Researcher: How does a small protein grip a site that mixes exposed strand backbone, greasy side chains and acidic groups? The target is an HTH asnC-type domain-containing protein from Sphingomonadaceae, and the design is a 75-residue minibinder.

Target sequence: MSSDILDDLNRAIIAALQENPSRTNKDIGETLGVSEPTVANRIRALEDANILRVMMQRDMHALGYSVFALVDLNVEGRTPENVAEDLAKLDACTSVSVAMSSPDIFANINAPDGAALQRIVDEQIAKIEGIASYEVNTALEIVKLDPRFGKLGSE

Starting binder: SPEAEREMQAIEDRLKEHLGGDPRLLSARIYPLRAVKGRIRLLVVFLFERKGELVRFAAFVDEDGDVTVRAAPPQ

Here is the predicted structure of the unmutated complex.
């Protein structure tokens, strides 16, 4: 008998939220043939176990955030570390990391819509000295996977 | 790095289980990272083919080993 928190219903809930993170618990329940409270309890359990972070994205949609982007950047004339520190000061950047090879920097950006994302890029990111080039990759919400499958399987 | 390759393989296996439908891995790019903000130490970008569609995932591994995956919509 499985004690795995990722049973068939939880996997279906995760898939539904990956397809459309703005779906309500009611809509998910109607699609999957289960009650809204059942979906809510399952999502809470997944979040408590750090498997799912869709509740944060759904909260951000309620506050008007609907666009996530991964930006990769190449640097010239400055160190990647100094440019990354400037990027880290931007409220829209939720993560900033320096890579070992090309591209030099990866940054995650949140914005309320595509127009706002473009303004962040044009008015904040592009004005940082030392950025030679960048590419913006828009993405949907991210599902946190159970870290035990990566840690417990390693030796 | 052998550790990063093992992490990539574990994430790949979970993504294939999630996708279902006999997905085929087309590529995986592994980026070891040094976090300045947000504690991410590894990014793996996967491209799968499944039932004639391309599906892209970006998997972020933090310093605690927690994995967060971002997916693009199917084309």
């Amino acid at each position: 008998m499985s004690s795995d928190i990722l049973d068939d219903l939880n996997r279906a809930i995760i898939a539904a939220l990956q397809e459309n993170p703005s779906r309500t618990n009611k809509d998910i329940g109607e699609t999957l043939g289960v009650s809204e409270p059942t979906v809510a309890n399952r999502i809470r359990a997944l979040e408590d176990a750090n498997i799912l972070r869709v509740m944060m994205q759904r909260d951000m949609h309620a506050l008007g955030y609907s666009v996530f982007a991964l930006v990769d950047l190449n640097v010239e004339g400055r160190t990647p570390e100094n440019v990354a520190e400037d990027l880290a000061k931007l409220d829209a950047c939720t993560s900033v990391s320096v890579a070992m090879s090309s591209p030099d920097i990866f940054a995650n950006i949140n914005a309320p819509d595509g127009a706002a994302l473009q303004r962040i890029v044009d008015e904040q990111i592009a004005k940082i000295e030392g950025i030679a080039s960048y590419e913006v990759n828009t993405a949907l919400e991210i599902v946190k996977l159970d870290p035990r499958f990566g840690k417990l399987g390693s030796e | 790095s052998p550790e990063a390759e093992r992490e990539m393989q574990a994430i790949e296996d979970r993504l294939k289980e999630h996708l279902g439908g006999d997905p085929r891995l087309l590529s995986a790019r592994i980026y070891p990272l040094r976090a300045v903000k947000g504690r991410i130490r590894l990014l793996v970008v996967f491209l799968f083919e499944r039932k004639g569609e391309l599906v892209r995932f970006a998997a972020f591994v933090d310093e605690d080993g927690d994995v967060t995956v971002r997916a693009a919509p199917p084309q």

Modeller: It has to replace the water it displaces with suitable partners. Every structure and binding effect here is a computed prediction, not a measurement. Initially, binder strand 2 pairs with target V96 and V98, and strand 5 with target V143 and L145. Each round makes substitutions in the template, the best binder so far.

Researcher: Explain what I to F at position 11 and V to L at position 67 do. Binder I11, in helix 1, touches target F149, while V67, in strand 5, pairs with target L145.

Modeller: They impair predicted binding, so the start remains the template. The binder shifts, and neither new residue holds a steady contact. Extra bulk at either position may crowd this patch.

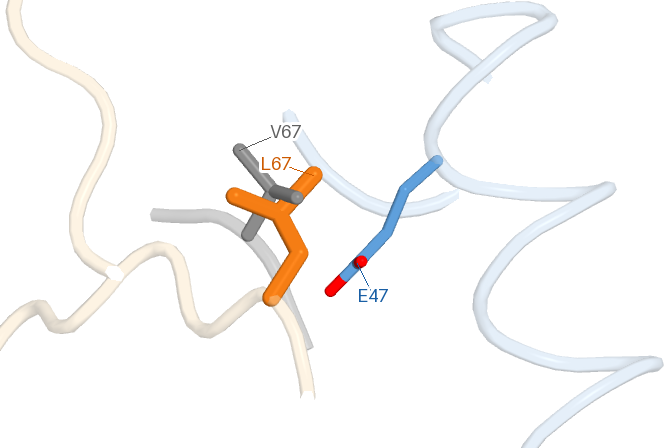
V to L at position 67 with target E47, the old binder overlaid on the new pose; the old side chain is gray, the new orange and the target blue. Each close-up shows one of several predicted models, with close polar atoms joined by dashes; the text counts only contacts that most of the models share.

Researcher: Evaluate R to L at position 70 with A to R at position 71, in strand 5. Binder R70 contacts target F68, N108 and I142; A71 only grazes target A139 to E141.

Modeller: The pair probably outperforms the start and becomes the template. L70 rests against target A139 and I142. R71 makes backbone hydrogen bonds with target L140 and E141, plus a salt bridge to E141. Longer strand pairing may help, though neither substitution is isolated.

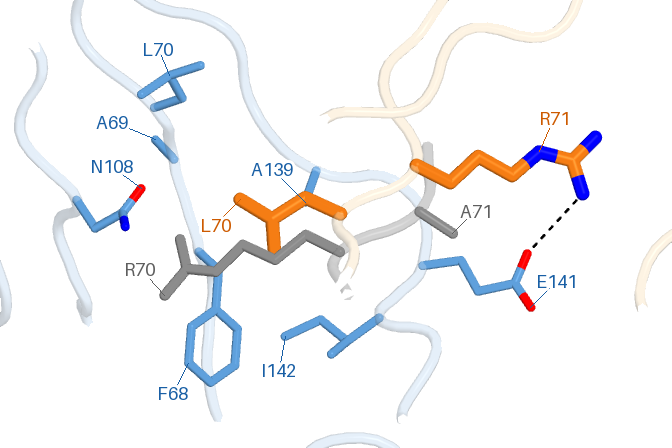
R to L at position 70 and A to R at position 71, with target A139, E141 and I142.

Researcher: Are A to E at position 35 and R to L at position 71 tolerated? Binder A35, in strand 2, brushes target V96 and S97; R71 holds that salt bridge.

Modeller: No, predicted affinity falls. L71 keeps the backbone bonds but loses the bridge, and E35 still makes little contact. Both make the binder more negative, which may suit this acidic site poorly.

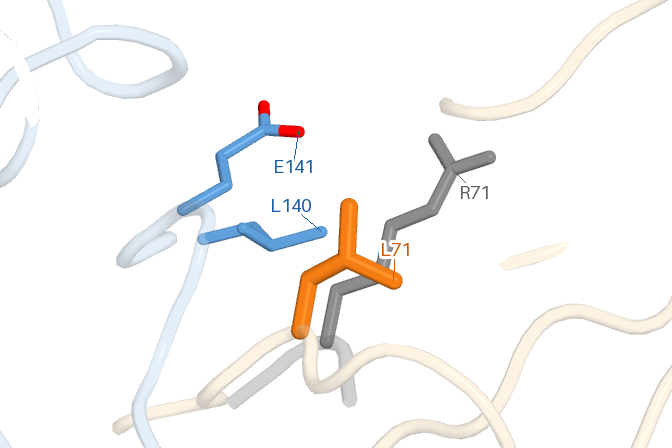
R to L at position 71, with target L140 and E141.

Researcher: Briefly, how do A to D at position 35 and V to I at position 67 change binding? Binder A35 has only glancing contacts; V67 now lies against target L145 and F149.

Modeller: They erode predicted binding severely. No reliable placement emerges, so contacts cannot explain it. Aspartate is generally a poor strand former, which could contribute.

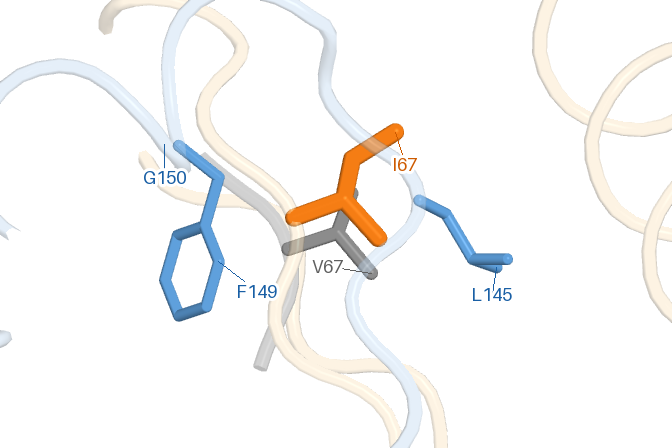
V to I at position 67, with target L145, F149 and G150.

Researcher: Any penalty from E to L at position 7 with R to W at position 34? Binder E7, in helix 1, touches target G153. R34, in strand 2, forms a salt bridge with target E81 and pairs with V98.

Modeller: Yes, a large predicted penalty, and the binder's placement becomes uncertain. Tryptophan cannot replace the charge pair, although position 7 may share the blame.

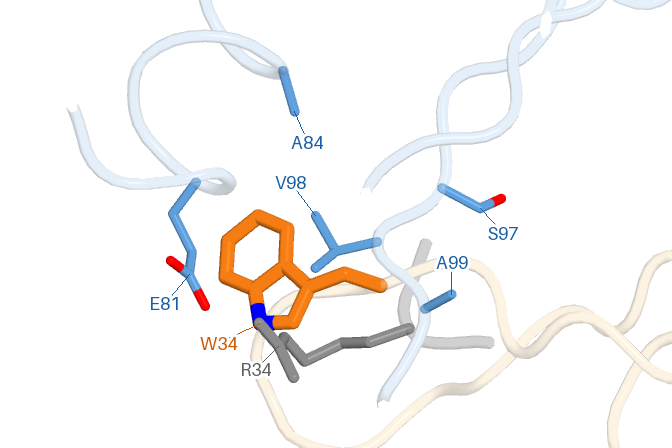
R to W at position 34, overlaid on the earlier pose, with target E81 and V98.

Researcher: Is the binder better with V to K at position 36 and K to V at position 37? Both strand 2 residues pair with target V96. V36 also touches target A84 and E85, while K37 hydrogen-bonds to the backbone of target A88, L90 and C93.

Modeller: No, it is predicted worse. K36 gains a salt bridge to target E85, but V37 cannot make the old lysine's side-chain hydrogen bonds. An amine nested among backbone carbonyls may be worth more than the new charge pair.

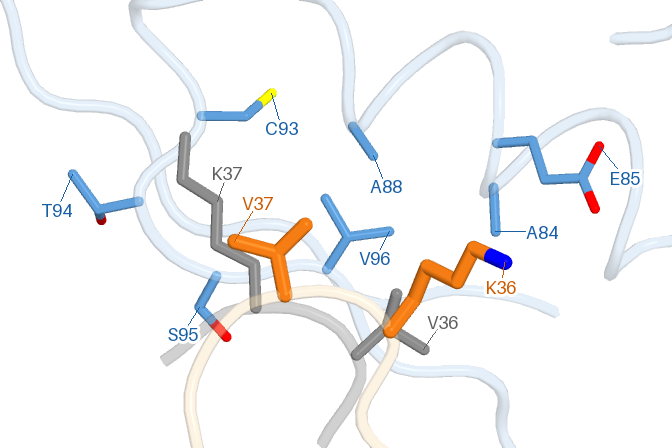
V to K at position 36 and K to V at position 37, with target E85, A88, C93 and V96.

Researcher: Explain what Y to F at position 31 does. This strand 1 tyrosine leans on target F106.

Modeller: It leaves predicted binding about unchanged, and the template stays. F31 keeps the contact, suggesting that the hydroxyl adds little.

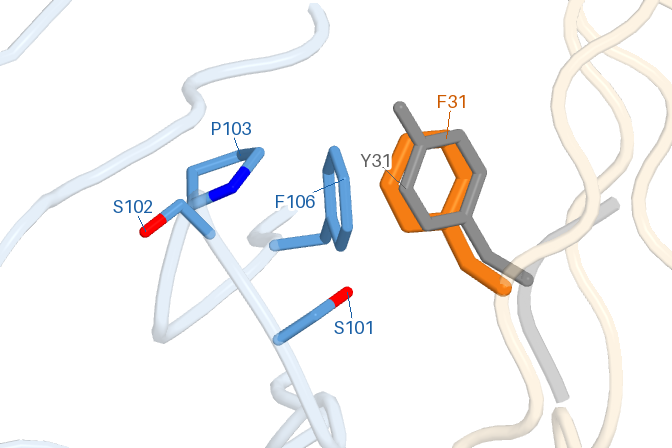
Y to F at position 31, with target S102 and F106.

Researcher: Evaluate R to L at position 34 with G to L at position 65. Binder R34 engages target E81 and V98; G65, in strand 5, has a backbone bond to target G150.

Modeller: This probably underperforms the template by a wide margin. The binder moves, and neither leucine finds a lasting partner. Losing the salt bridge or glycine's backbone freedom could be responsible.

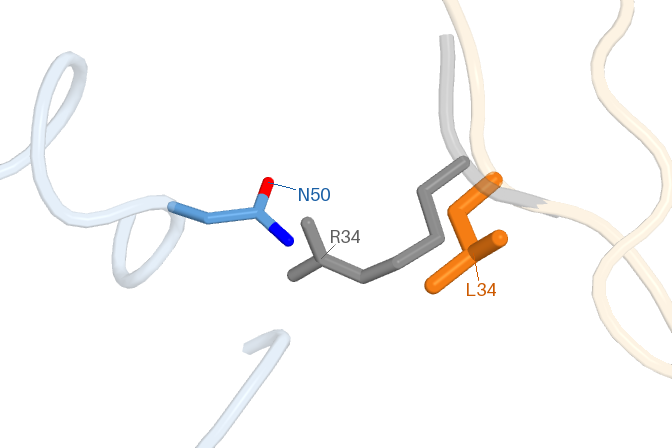
R to L at position 34, the old binder overlaid on the new pose, with target N50.

Researcher: Is K to V at position 37 tolerated alongside L to F at position 43? Binder K37 bonds to those carbonyls; L43, in strand 3, touches target F106.

Modeller: No, predicted affinity drops sharply. F43 reaches target L70 as well as F106, while V37 keeps its strand pairing but loses the side-chain hydrogen bonds. That recurring loss points to lysine's importance, though phenylalanine may also fit badly.

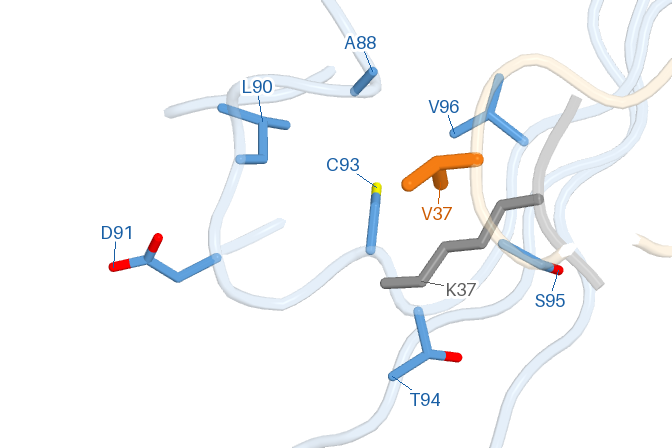
K to V at position 37, with target A88, L90, C93 and V96.

Researcher: What comes of R to M at position 14 with Y to R at position 31? Binder R14, in helix 1, touches target L145 and F149; Y31 meets target F106.

Modeller: Modelled binding stays much as it is, and neither is kept. M14 retains only target L145. R31 still touches target F106 and adds a hydrogen bond to the S102 backbone. Long side chains seem able to supply enough packing here.

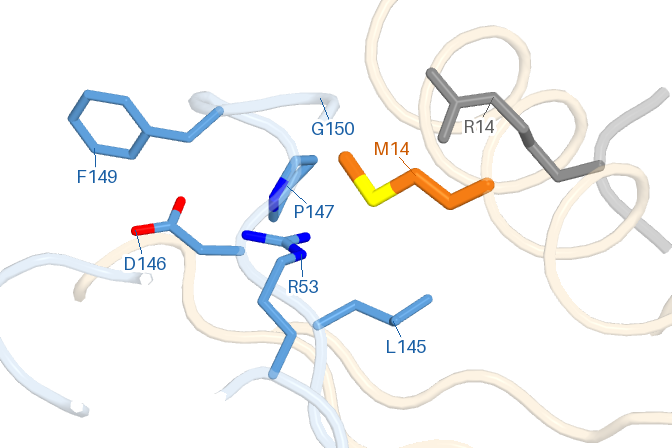
R to M at position 14, with target L145 and F149.

Researcher: Any penalty from V to F at position 69? This strand 5 valine pairs with target V143, and its side chain meets V143 and L145.

Modeller: Yes, a penalty is predicted. F69 keeps the same partners, so the contacts do not explain it. The ring may be too bulky beside the paired strands.

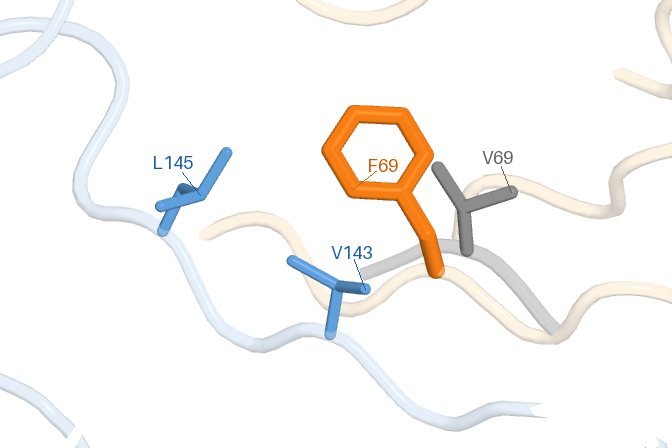
V to F at position 69, with target V143 and L145.

Researcher: Do D to M at position 66 and L to P at position 70 make a better binder? In strand 5, D66 touches target P147, and L70 touches target A139 and I142.

Modeller: No, it is predicted far worse. The pose shifts, putting M66 against target K144 and D146 and P70 against target F68. Binder R71 loses its backbone bond to target L140. Proline, with its constrained backbone and missing amide hydrogen, plausibly distorts the strand.

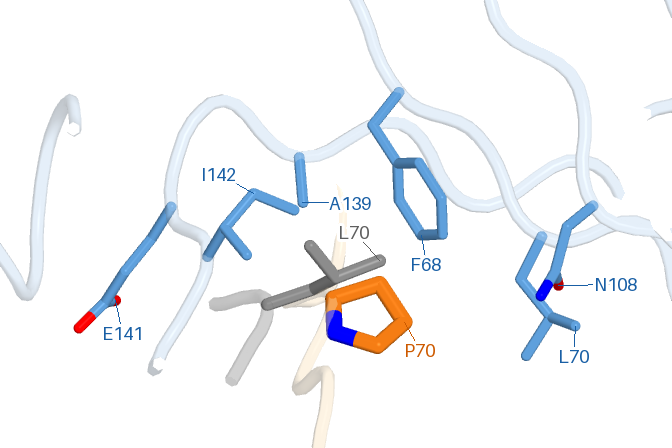
L to P at position 70, with target F68, A139 and I142.

Researcher: Explain the effect of E to D at position 7 with R to K at position 71. Binder E7 touches target G153; R71 engages target L140 and E141.

Modeller: Predicted binding is essentially unchanged, so the template stands. D7 touches target L152, and K71 keeps the backbone bonds without the salt bridge. Positive charge alone may suffice, or new contacts with target F149 and L152 may compensate.

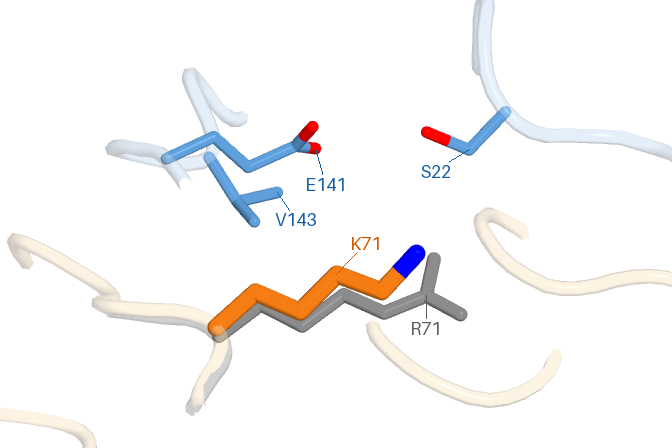
R to K at position 71, the old binder overlaid on the new pose, with target E141 and V143.

Researcher: Evaluate I to V at position 11 with L to D at position 43. The old residues touch target F149 and F106, respectively.

Modeller: The variant probably falls far short of the template. V11 loses steady contact, and D43 hardly reaches target F106. A carboxylate facing an aromatic patch is likely costly, and the shorter valine may add to that.

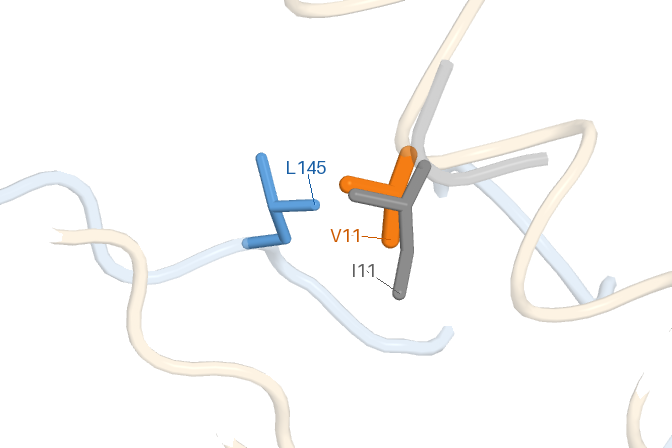
I to V at position 11, the old binder overlaid on the new pose, with target L145.

Researcher: Is H to Y at position 18 tolerated? This helix 1 histidine hydrogen-bonds to target E141 and touches V143.

Modeller: Yes, with predicted affinity about the same, though it is not carried forward. Y18 makes both contacts, so either polar ring appears adequate.

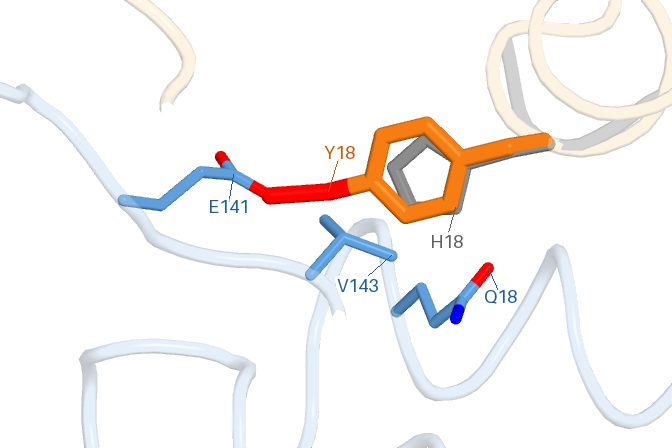
H to Y at position 18, the old binder overlaid on the new pose, with target E141 and V143.

Researcher: Briefly, how do I to V at position 11 and R to W at position 34 change binding? Binder I11 meets target F149; R34 engages target E81 and V98.

Modeller: They erode predicted binding. V11 only skims target L145 and F149, while W34 keeps the backbone bond but loses target E81. Every replacement of R34 accompanies a decline, suggesting its charge matters, although none comes alone.

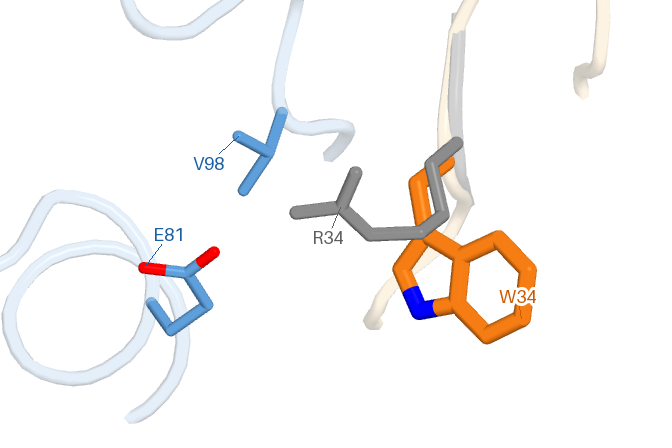
R to W at position 34, with target E81 and V98.

Researcher: Any penalty from R to P at position 41 with L to H at position 70? Binder R41, in strand 3, has no regular target partner; L70 touches target A139 and I142.

Modeller: Yes, there is a predicted cost. H70 keeps both partners and P41 gains none, so these contacts offer no explanation. Proline may disturb the binder's sheet, or histidine may be too polar for the patch.

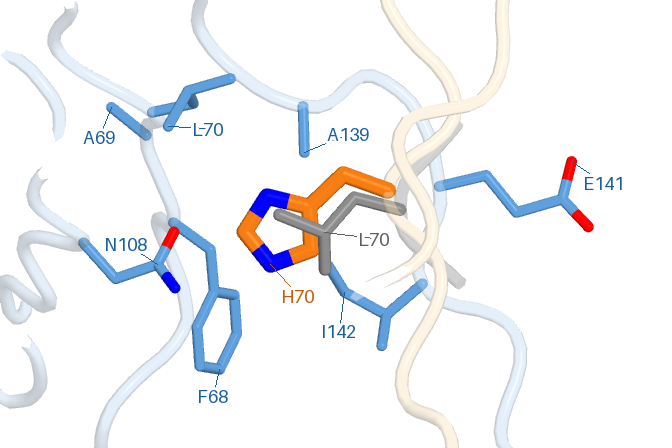
L to H at position 70, with target A139 and I142.

Researcher: Is the binder better with V to A at position 69? The valine pairs with target V143 and lies against V143 and L145.

Modeller: Yes, it is predicted better and becomes the template. A69 keeps the backbone bond but gives up the packing, and binder R56 gains a hydrogen bond to target N137. Since phenylalanine fares worse here, a small side chain may let the strands settle together.

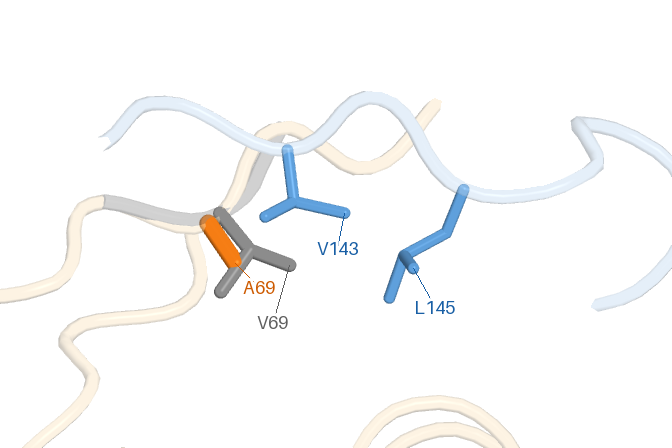
V to A at position 69, with target V143 and L145.

Researcher: Explain what G to Y at position 65 and A to L at position 72 do. Binder G65 now just brushes target P147 and G150; A72, in the loop after strand 5, grazes target N137, T138 and L140.

Modeller: They enhance predicted binding and are both kept. L72 settles against target N137 and A139, Y65 scarcely reaches target L152, and binder R14 loses target F149. Leucine's added packing is a plausible cause, but the two effects cannot be separated.

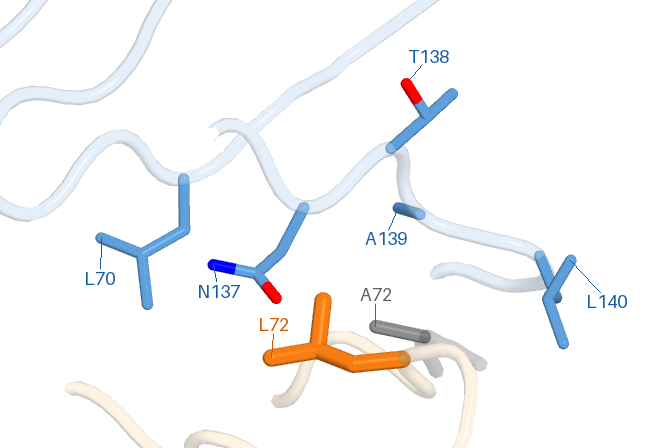
A to L at position 72, with target N137, A139 and L140.

Researcher: Which design ranks highest overall?

Modeller: The one carrying Y65, A69, L70, R71 and L72. It is predicted to bind far better than the start, with a confidently modelled interface.

Its sequence: SPEAEREMQAIEDRLKEHLGGDPRLLSARIYPLRAVKGRIRLLVVFLFERKGELVRFAAFVDEDYDVTALRLPPQ

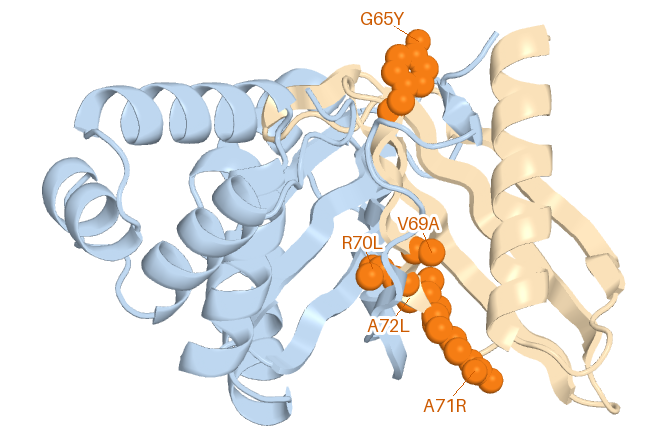
The final complex, with the target pale blue, the binder pale orange and side chains that differ from the start as orange spheres.

Researcher: What does this target want from a binder?

Modeller: The predictions favor backbone pairing along two binder strands. On strand 2, they favor arginine at 34 for target E81, and lysine at 37 for the carbonyls of target A88, L90 and C93. Along strand 5 and just beyond, they favor a small residue at 69, leucines at 70 and 72 around target A139, and a positive residue at 71 near target E141.

Nonpolar packing appears to support this, with binder L43 against target F106, and binder I11 and V67 against the target stretch from L145 to L152. Binder positions 14, 18 and 31 look more permissive.

The predictions disfavor bulk at 69, proline within strands, acidic residues at 35 or 43, and removal of the positive charges at 34 and 37. Of these warnings, only the one at 69 rests on single substitutions; the others are inferred from pairs.